The target is the type III secretion protein YscO from Pseudomonas japonica: MQPDPRTLHQLQAARRLRVMQREKADRLHERSREALRQAQERFDLEQADYHEILERLGQHARAGARFDPAQHEQRLLAQQAAHARIEARRRDLVEAQTVQQQALAELLKCKVNQDVADKACQRIAEALRQVREHRESIDVFDSQQARRAAHGL

The starting binder is this nanobody, with residues numbered sequentially along the chain: QVQLVETGGGLVQAGGSLRLSCAASGRTFSILVMAWFRQAPGTEREFVALIFQSGLTRYADSVKGRFVISRDNDKNMAYLQMNSLKSEDTAIYYCGAPKKPSGYSLRSPKGYDYWGQGTQVTVSS

Modelled complex:
Amino acid sequence: MQPDPRTLHQLQAARRLRVMQREKADRLHERSREALRQAQERFDLEQADYHEILERLGQHARAGARFDPAQHEQRLLAQQAAHARIEARRRDLVEAQTVQQQALAELLKCKVNQDVADKACQRIAEALRQVREHRESIDVFDSQQARRAAHGL
Amino acid sequence: QVQLVETGGGLVQAGGSLRLSCAASGRTFSILVMAWFRQAPGTEREFVALIFQSGLTRYADSVKGRFVISRDNDKNMAYLQMNSLKSEDTAIYYCGAPKKPSGYSLRSPKGYDYWGQGTQVTVSS
Repeated sequence: MQPDPRTLHQLQAARRLRVMQREKADRLHERSREALRQAQERFDLEQADYHEILERLGQHARAGARFDPAQHEQRLLAQQAAHARIEARRRDLVEAQTVQQQALAELLKCKVNQDVADKACQRIAEALRQVREHRESIDVFDSQQARRAAHGL
Repeated sequence: QVQLVETGGGLVQAGGSLRLSCAASGRTFSILVMAWFRQAPGTEREFVALIFQSGLTRYADSVKGRFVISRDNDKNMAYLQMNSLKSEDTAIYYCGAPKKPSGYSLRSPKGYDYWGQGTQVTVSS
């Protein structure tokens, strides 16, 4: 294993690519989290609307209101429509959950790829630094020996 | 499959505050709604407050402005902060959760399948 400055340059270019890939995955993951939050809110609102319709139906029954077949049919149709909207929002919620899980998995993969690239760059940079320091130590020693030889003649 | 346990009840002076907790355990997957109900002797269970997974809340008119429901989804906990307590708030407080959608309002006890054992709240003057 011999350190080579060209190898470090190539690894640094790959590292920059991995950083860009991780940053893109991070942004997509954040977007998917927001989409999931919004899907949950929409689902909860449709549930709340449905149960308010059910509450109004119960209040009319307790009050002993006169039965009006046309009004009753309208309330049943509203209940059926609200239930359909809940089911549609449930499907939206499940889809958003799936997308968020996939975006998270991709982000974690990109984080690992970046970590691997960072560590590869660190290894080569450290090896190159150690070779340079060893050479500089030899040069200092050689210079001191030359000075001694010149004085002793 | 889901167990609910209420804690935090007790005796408190009128005007005081008390915080109830409801811990959910077991198959807590998709507990989308948690609610508090209360029952005084000789009465039916009365709706107090509910909270959806998103944090959306609904309250009975009798407690609006005095009670605050909250939840911690990571811990499967629901909380009821009761402020400005009155003697008429004296009751056994129950935590409830539905198993699946039903034809009943979530303000009705019939809309809930899982219940805790209840915790007593007594407000003295």

Nothing here has been measured at the bench: the structures and all effects on binding are a model's predictions.

The first design makes the change Pro101Val in the binder's CDR3, where proline only grazes the target's Arg90. It is predicted to stabilize the complex and becomes the working design. Valine rests against the target's Ile86, and this pairing of branched, nonpolar side chains probably accounts for the gain.

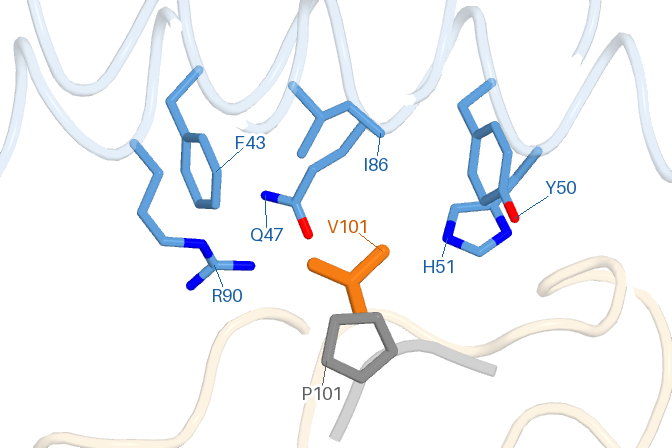
Pro101Val near the target's Tyr50, Ile86 and Arg90, with the old side chain in gray, the new in orange and target residues in blue. Only one of the repeated predictions is pictured each time, with dashes for its possible hydrogen bonds; the description keeps to bonds found in a majority of the models.

Leu56Asn alters a CDR2 leucine that lies against the target's Asp44 and Leu45. Binding is predicted to weaken greatly, so leucine stays. The model cannot place this variant reliably, leaving no new contacts to read. Asparagine is close to leucine in size but polar, which suggests that the target's Leu45 needs a nonpolar partner.

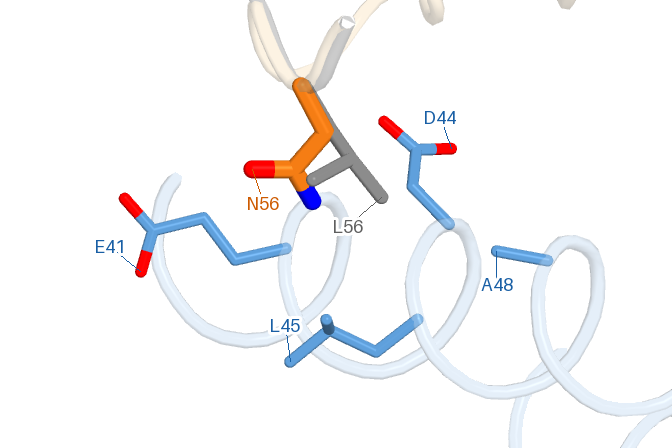
Leu56Asn, overlaid on the earlier pose, with the target's Asp44 and Leu45.

Arg107Lys swaps one positive side chain for another in CDR3, where arginine leans on the target's Glu55. The two designs are about level by the score, and arginine is kept. Lysine stays against Glu55 and forms a salt bridge with it, but the binder's Ser105 loses its hydrogen bond to the same glutamate. The gain and the loss may cancel.

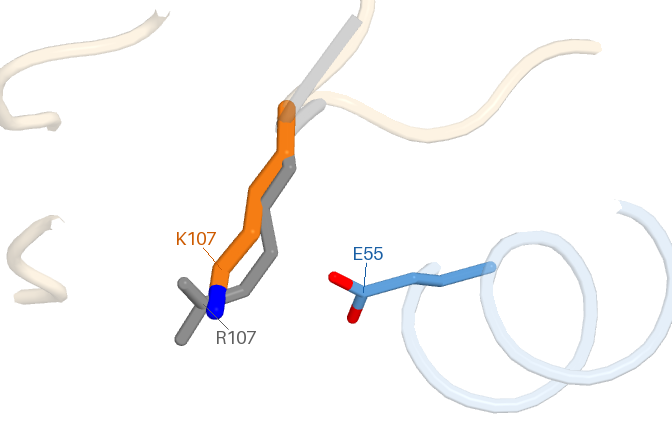
Arg107Lys beside the target's Glu55.

Phe52Asp replaces a CDR2 ring that covers the target's Asp44, Gln47 and Ala48. This is predicted to destabilize the complex severely and is dropped. No dependable binding geometry emerges. Aspartate probably costs twice, removing a broad packing surface and bringing a negative charge toward the target's Asp44.

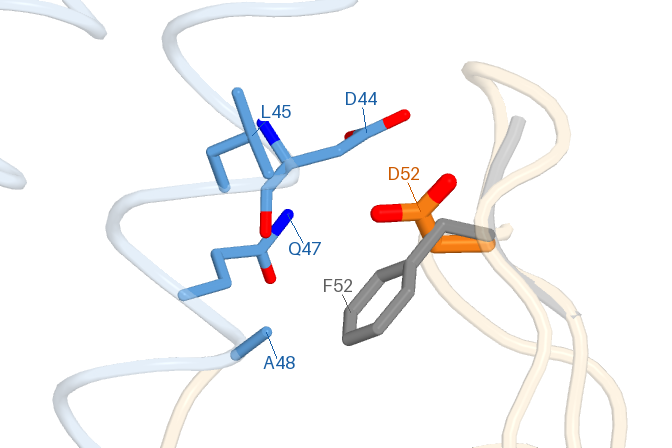
Phe52Asp, overlaid on the earlier pose, with the target's Asp44, Gln47 and Ala48.

Val101Leu + Leu106Ile reshapes two CDR3 side chains, which touch the target's Ile86 and His51, respectively. The design is inferior by the score, and neither change is kept. Leu101 reaches the target's Tyr50 and His51 as well as Ile86, while Ile106 stays on His51 and makes a backbone hydrogen bond to it. However, the binder's Arg107 leaves the target's Glu55. That loss may matter, but the contacts do not clearly explain the result: touching more of the target is no guarantee of a better fit.

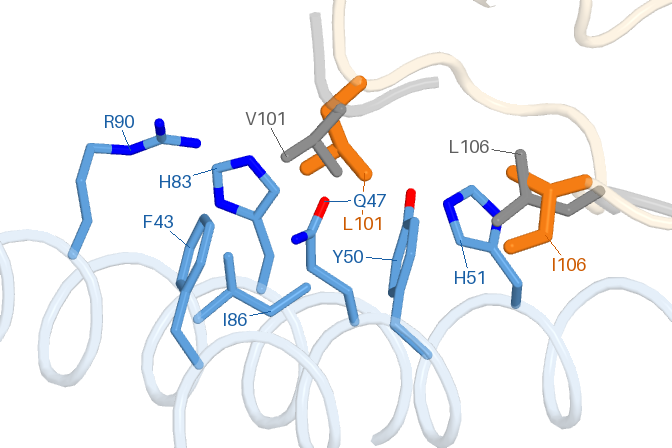
Val101Leu + Leu106Ile among the target's Tyr50, His51 and Ile86.

Phe52Asn puts a neutral amide in place of the binder's ring over the target's Asp44, Gln47 and Ala48. It is predicted to weaken binding sharply, and phenylalanine remains. The variant has no trustworthy placement. Since asparagine is uncharged, repulsion alone cannot explain both this result and the one with aspartate; losing the ring is the likelier common cause.

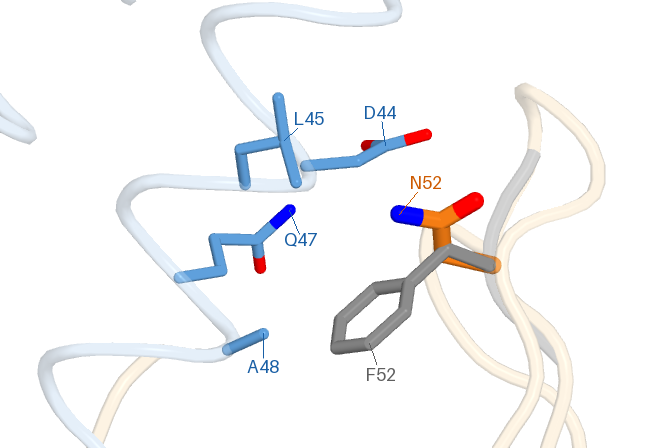
Phe52Asn, overlaid on the earlier pose, with the target's Asp44, Gln47 and Ala48.

Pro98Val + Ser105Pro removes one CDR3 proline and introduces another. Pro98 has no consistent contact with the target, whereas Ser105 touches and hydrogen-bonds to the target's Glu55. The pair is superior by the score and joins Pro101Val in the working design. Val98 also lacks a steady partner, but Pro105 sits against the target's Leu54 and Glu55, and the binder's Val101 gains contact with the target's Gln47. Proline may repay the lost hydrogen bond through nonpolar packing and a stiffer loop, although the credit cannot be divided between the two changes.

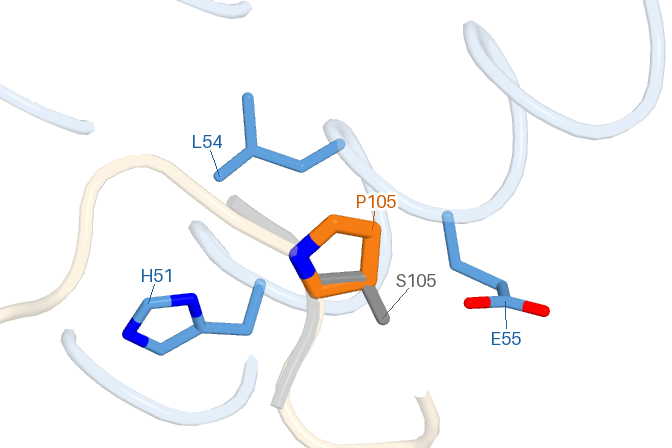
Ser105Pro beside the target's His51, Leu54 and Glu55.

Arg107Tyr exchanges the binder's arginine on the target's Glu55 for an uncharged aromatic residue. A large destabilization of the complex is predicted, so arginine stays. Tyrosine touches the target's Glu52 and Glu55, hydrogen-bonding to the former, and the binder's Val101 and Leu106 gain interactions with the target's His51. Yet Val101 loses the target's Tyr50 and Ile86, and the binder's Pro105 comes off Glu55. The ring may shift the loop away from its nonpolar contacts. Given that lysine is tolerated, losing positive charge beside two glutamates probably hurts too.

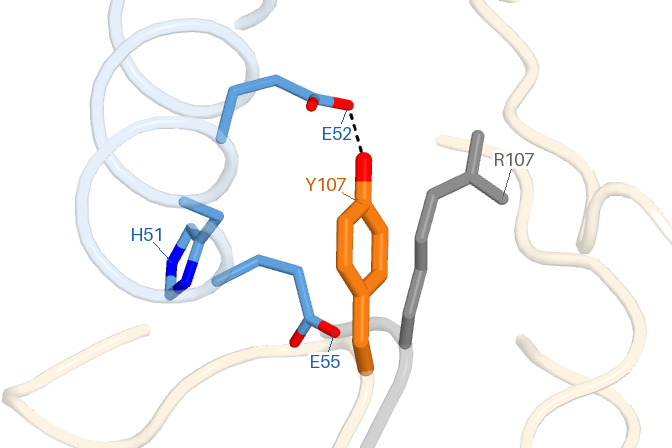
Arg107Tyr with the target's His51, Glu52 and Glu55.

Phe52Leu + Leu56Phe trades two CDR2 side chains that together cover the target's Asp44, Leu45, Gln47 and Ala48. By the score the design is far inferior, and it is set aside. The model finds no convincing way to dock it. The loop's composition is unchanged, so shape at each position appears to matter beyond overall hydrophobicity, though either change could be responsible.

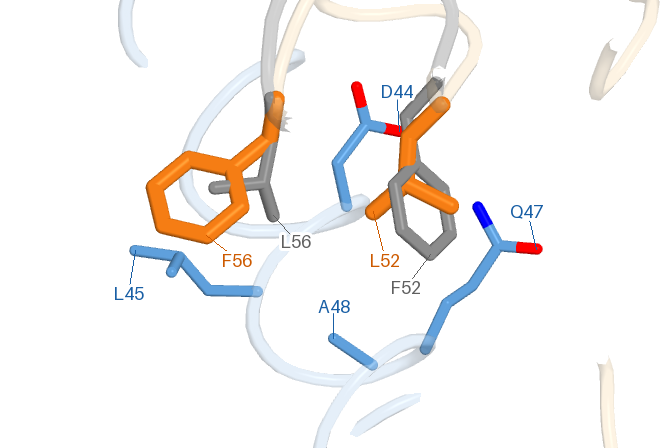
Phe52Leu + Leu56Phe, overlaid on the earlier pose, with the target's Asp44, Leu45, Gln47 and Ala48.

Leu32Ala + Pro105Thr alters the CDR1 leucine on the target's Phe43 and the CDR3 proline on its Leu54 and Glu55. The pair is predicted to weaken binding substantially and is discarded. Ala32 holds no steady contact, Thr105 merely brushes the target's His51 and Glu55, and the binder's Val101 slips off the target's Tyr50 and Ile86. Loss of nonpolar packing in several places is a plausible cause.

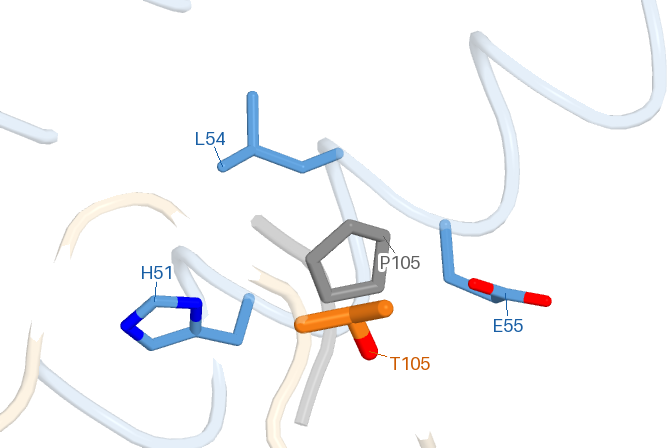
Pro105Thr near the target's His51, Leu54 and Glu55.

In Leu32Asp + Tyr104Phe, the binder gives up its leucine against the target's Phe43 and a tyrosine that makes a backbone hydrogen bond with the target's His51. This is predicted to destabilize the complex greatly, and the working design stands. The nanobody adopts a different pose, in which neither new residue keeps hold of the target. A charge would be poorly suited to lie against Phe43, but the missing tyrosine hydroxyl may also contribute.

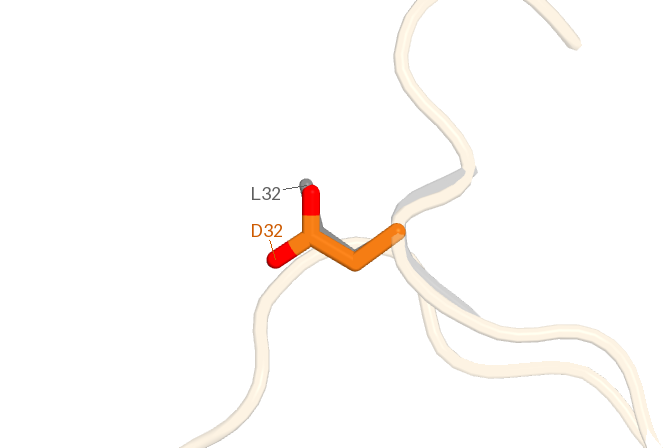
Leu32Asp, with the old binder overlaid on the new pose and no target residue near enough to draw.

Gln53Tyr enlarges a CDR2 residue that rests on the target's Gln40. Predicted binding is essentially unchanged, and glutamine is retained. Tyrosine meets the same Gln40 and finds no further partner, suggesting that this position has room for a ring but gains little from it.

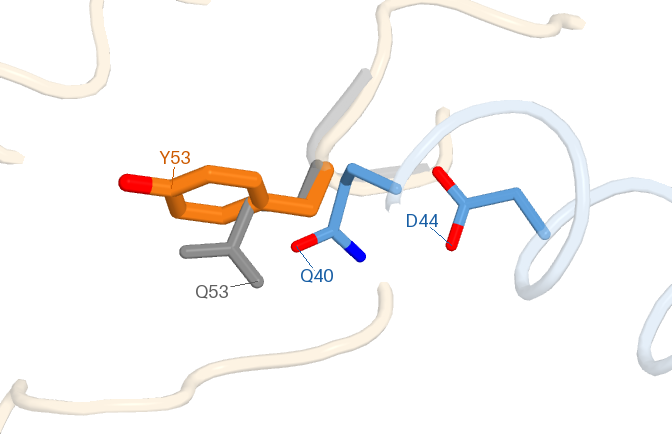
Gln53Tyr beside the target's Gln40 and Asp44.

Tyr104Lys replaces the CDR3 tyrosine linked to the target's His51 by a backbone hydrogen bond. The result is much inferior by the score and is not kept. Its position on the target is uncertain. A backbone bond does not in itself require tyrosine, so that contact leaves the result unexplained; perhaps the ring supports the loop's shape in a way that flexible lysine cannot.

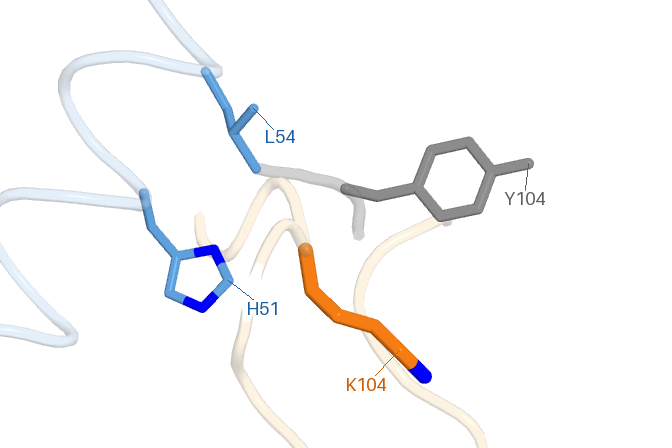
Tyr104Lys, overlaid on the earlier pose, with the target's His51 and Leu54.

Leu106Gly removes the binder side chain that lies against the target's His51. The model predicts much weaker binding, so leucine stays. No reliable pose is found. Glycine offers nothing to cover the histidine ring and also frees the backbone, either of which could unsettle CDR3.

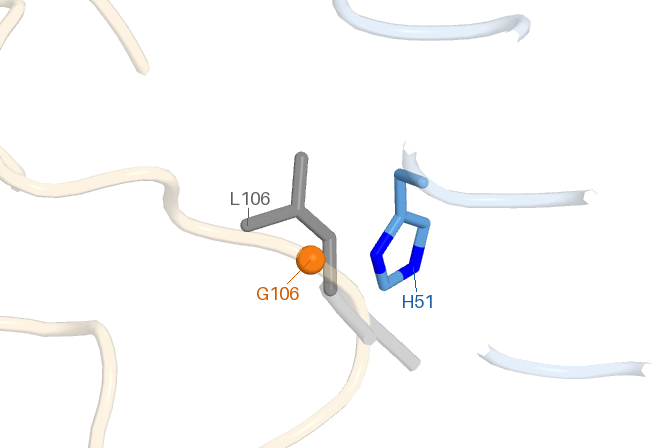
Leu106Gly with the target's His51.

Ser54Ile + Leu56Phe adds bulk to CDR2. Ser54 nestles among the target's Gln40, Glu41 and Asp44, with both backbone and side-chain hydrogen bonds to Asp44, while Leu56 touches the target's Asp44 and Leu45. The pair is predicted to destabilize the complex strongly and is dropped. The variant cannot be placed with confidence. Isoleucine lacks serine's hydroxyl and may crowd the helix, but Leu56Phe also appears in an earlier unfavorable pair and could share the blame.

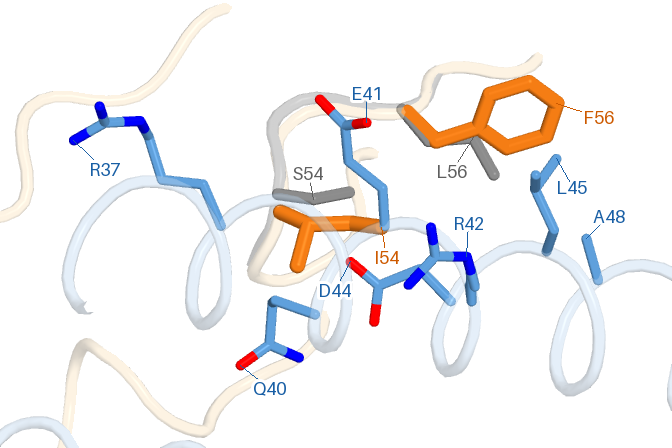
Ser54Ile + Leu56Phe, overlaid on the earlier pose, with the target's Gln40, Glu41, Asp44 and Leu45.

Phe52Leu + Gly103Tyr changes the binder's ring over the target's Asp44, Gln47 and Ala48, along with a CDR3 glycine that skims the target's Tyr50 and Leu54. By the score it is far inferior to the working design, which stands. The model settles on no clear arrangement. Leucine may be an inadequate substitute for the flat ring, or tyrosine may not fit where the loop has glycine.

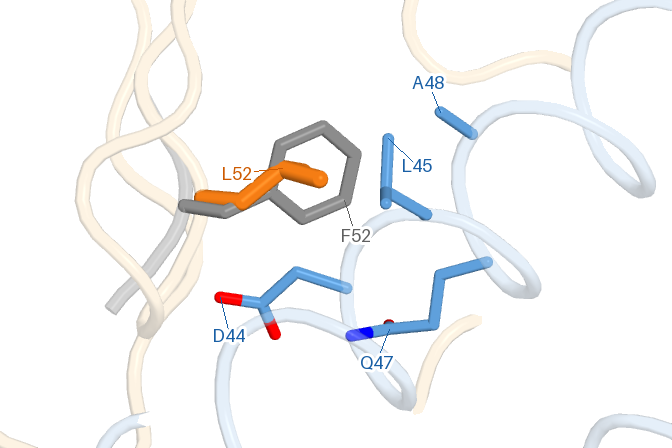
Phe52Leu, overlaid on the earlier pose, with the target's Asp44, Gln47 and Ala48.

Val33Ser + Leu106Phe alters a CDR1 valine just within reach of the target's Gln47 and the CDR3 leucine on its His51. Binding is predicted to weaken greatly, and both changes are left behind. Ser33 has no lasting contact, Phe106 touches the target's His51 and Glu52, and the binder's Gln53 gains a hydrogen bond to the target's Gln40. Meanwhile, the target's Phe43 loses the binder's Leu32, and its Tyr50 and Ile86 lose the binder's Val101. These nonpolar contacts seem to be worth more than those gained.

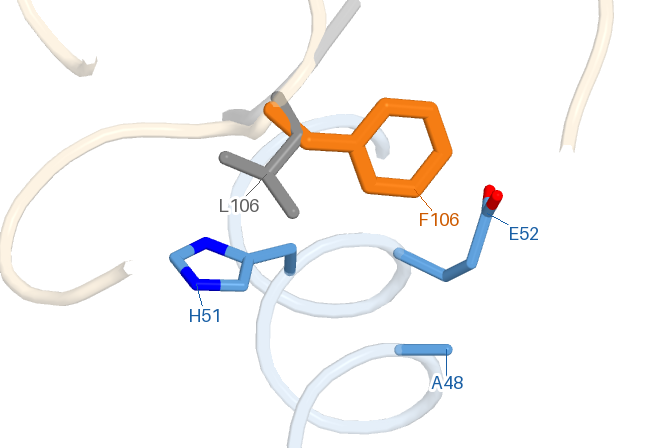
Leu106Phe near the target's Ala48, His51 and Glu52.

Leu56Asp + Leu106Tyr replaces two binder leucines, the first against the target's Asp44 and Leu45, the second against its His51. A severe destabilization of the complex is predicted, and the pair is not adopted. There is no credible pose to inspect. Aspartate may be repelled by Asp44, and tyrosine may be too bulky beside His51, but their effects cannot be separated.

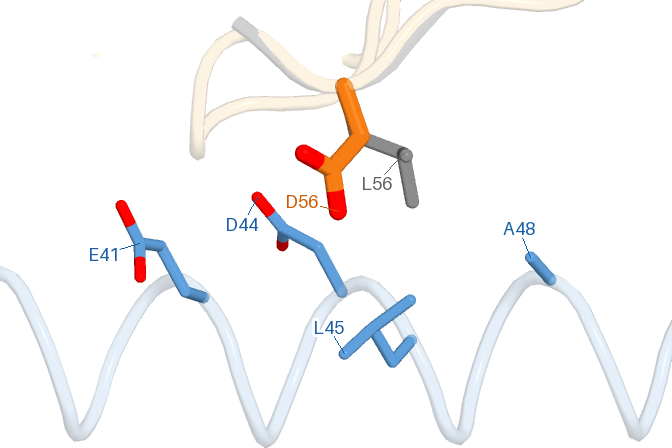
Leu56Asp, overlaid on the earlier pose, with the target's Glu41, Asp44 and Leu45.

The best design overall carries Pro98Val + Pro101Val + Ser105Pro. It is far superior to the starting nanobody by the score, and its interface is predicted with moderate confidence.

Its sequence is: QVQLVETGGGLVQAGGSLRLSCAASGRTFSILVMAWFRQAPGTEREFVALIFQSGLTRYADSVKGRFVISRDNDKNMAYLQMNSLKSEDTAIYYCGAVKKVSGYPLRSPKGYDYWGQGTQVTVSS

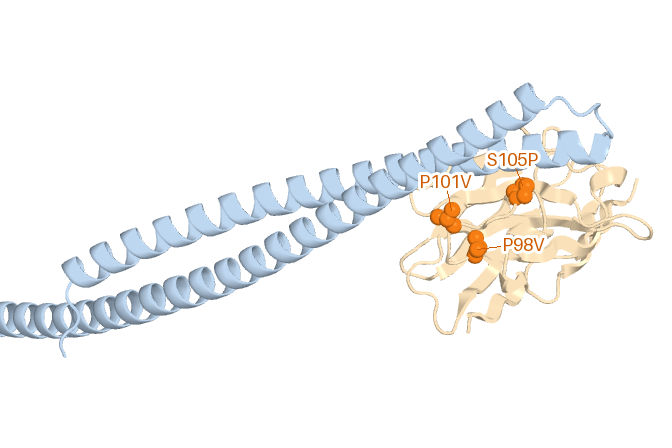
The final complex, with the target in pale blue, the binder in pale orange and side chains that differ from the start as orange spheres.

The predictions favor a binder that lays well-fitted nonpolar side chains along this helical, acid-rich surface, supported by a few polar interactions. In CDR2, that means phenylalanine at 52 over the target's Asp44, Gln47 and Ala48, and leucine at 56 against its Leu45. The binder's small Ser54 hydrogen-bonds to the target's Asp44, and its Arg58, never varied here, forms a salt bridge with the target's Glu52. Binder position 53 accepts either glutamine or tyrosine.

In CDR3, they favor valine at 101 against the target's Gln47, Tyr50 and Ile86, tyrosine at 104 and leucine at 106 by its His51, and arginine or lysine at 107 beside its Glu55. Proline at 105, on the target's Leu54, is favored in combination with valine at 98. In CDR1, Leu32 covers the target's Phe43, though the evidence for keeping it comes only from paired changes.

The predictions argue against small polar residues at binder positions 52 and 56, lysine at 104, glycine at 106 and tyrosine at 107. Less certainly, they discourage extra bulk at 54, 56, 103 and 106. They also warn against new contacts that come at the price of pulling the binder's Val101 away from the target's Tyr50 and Ile86.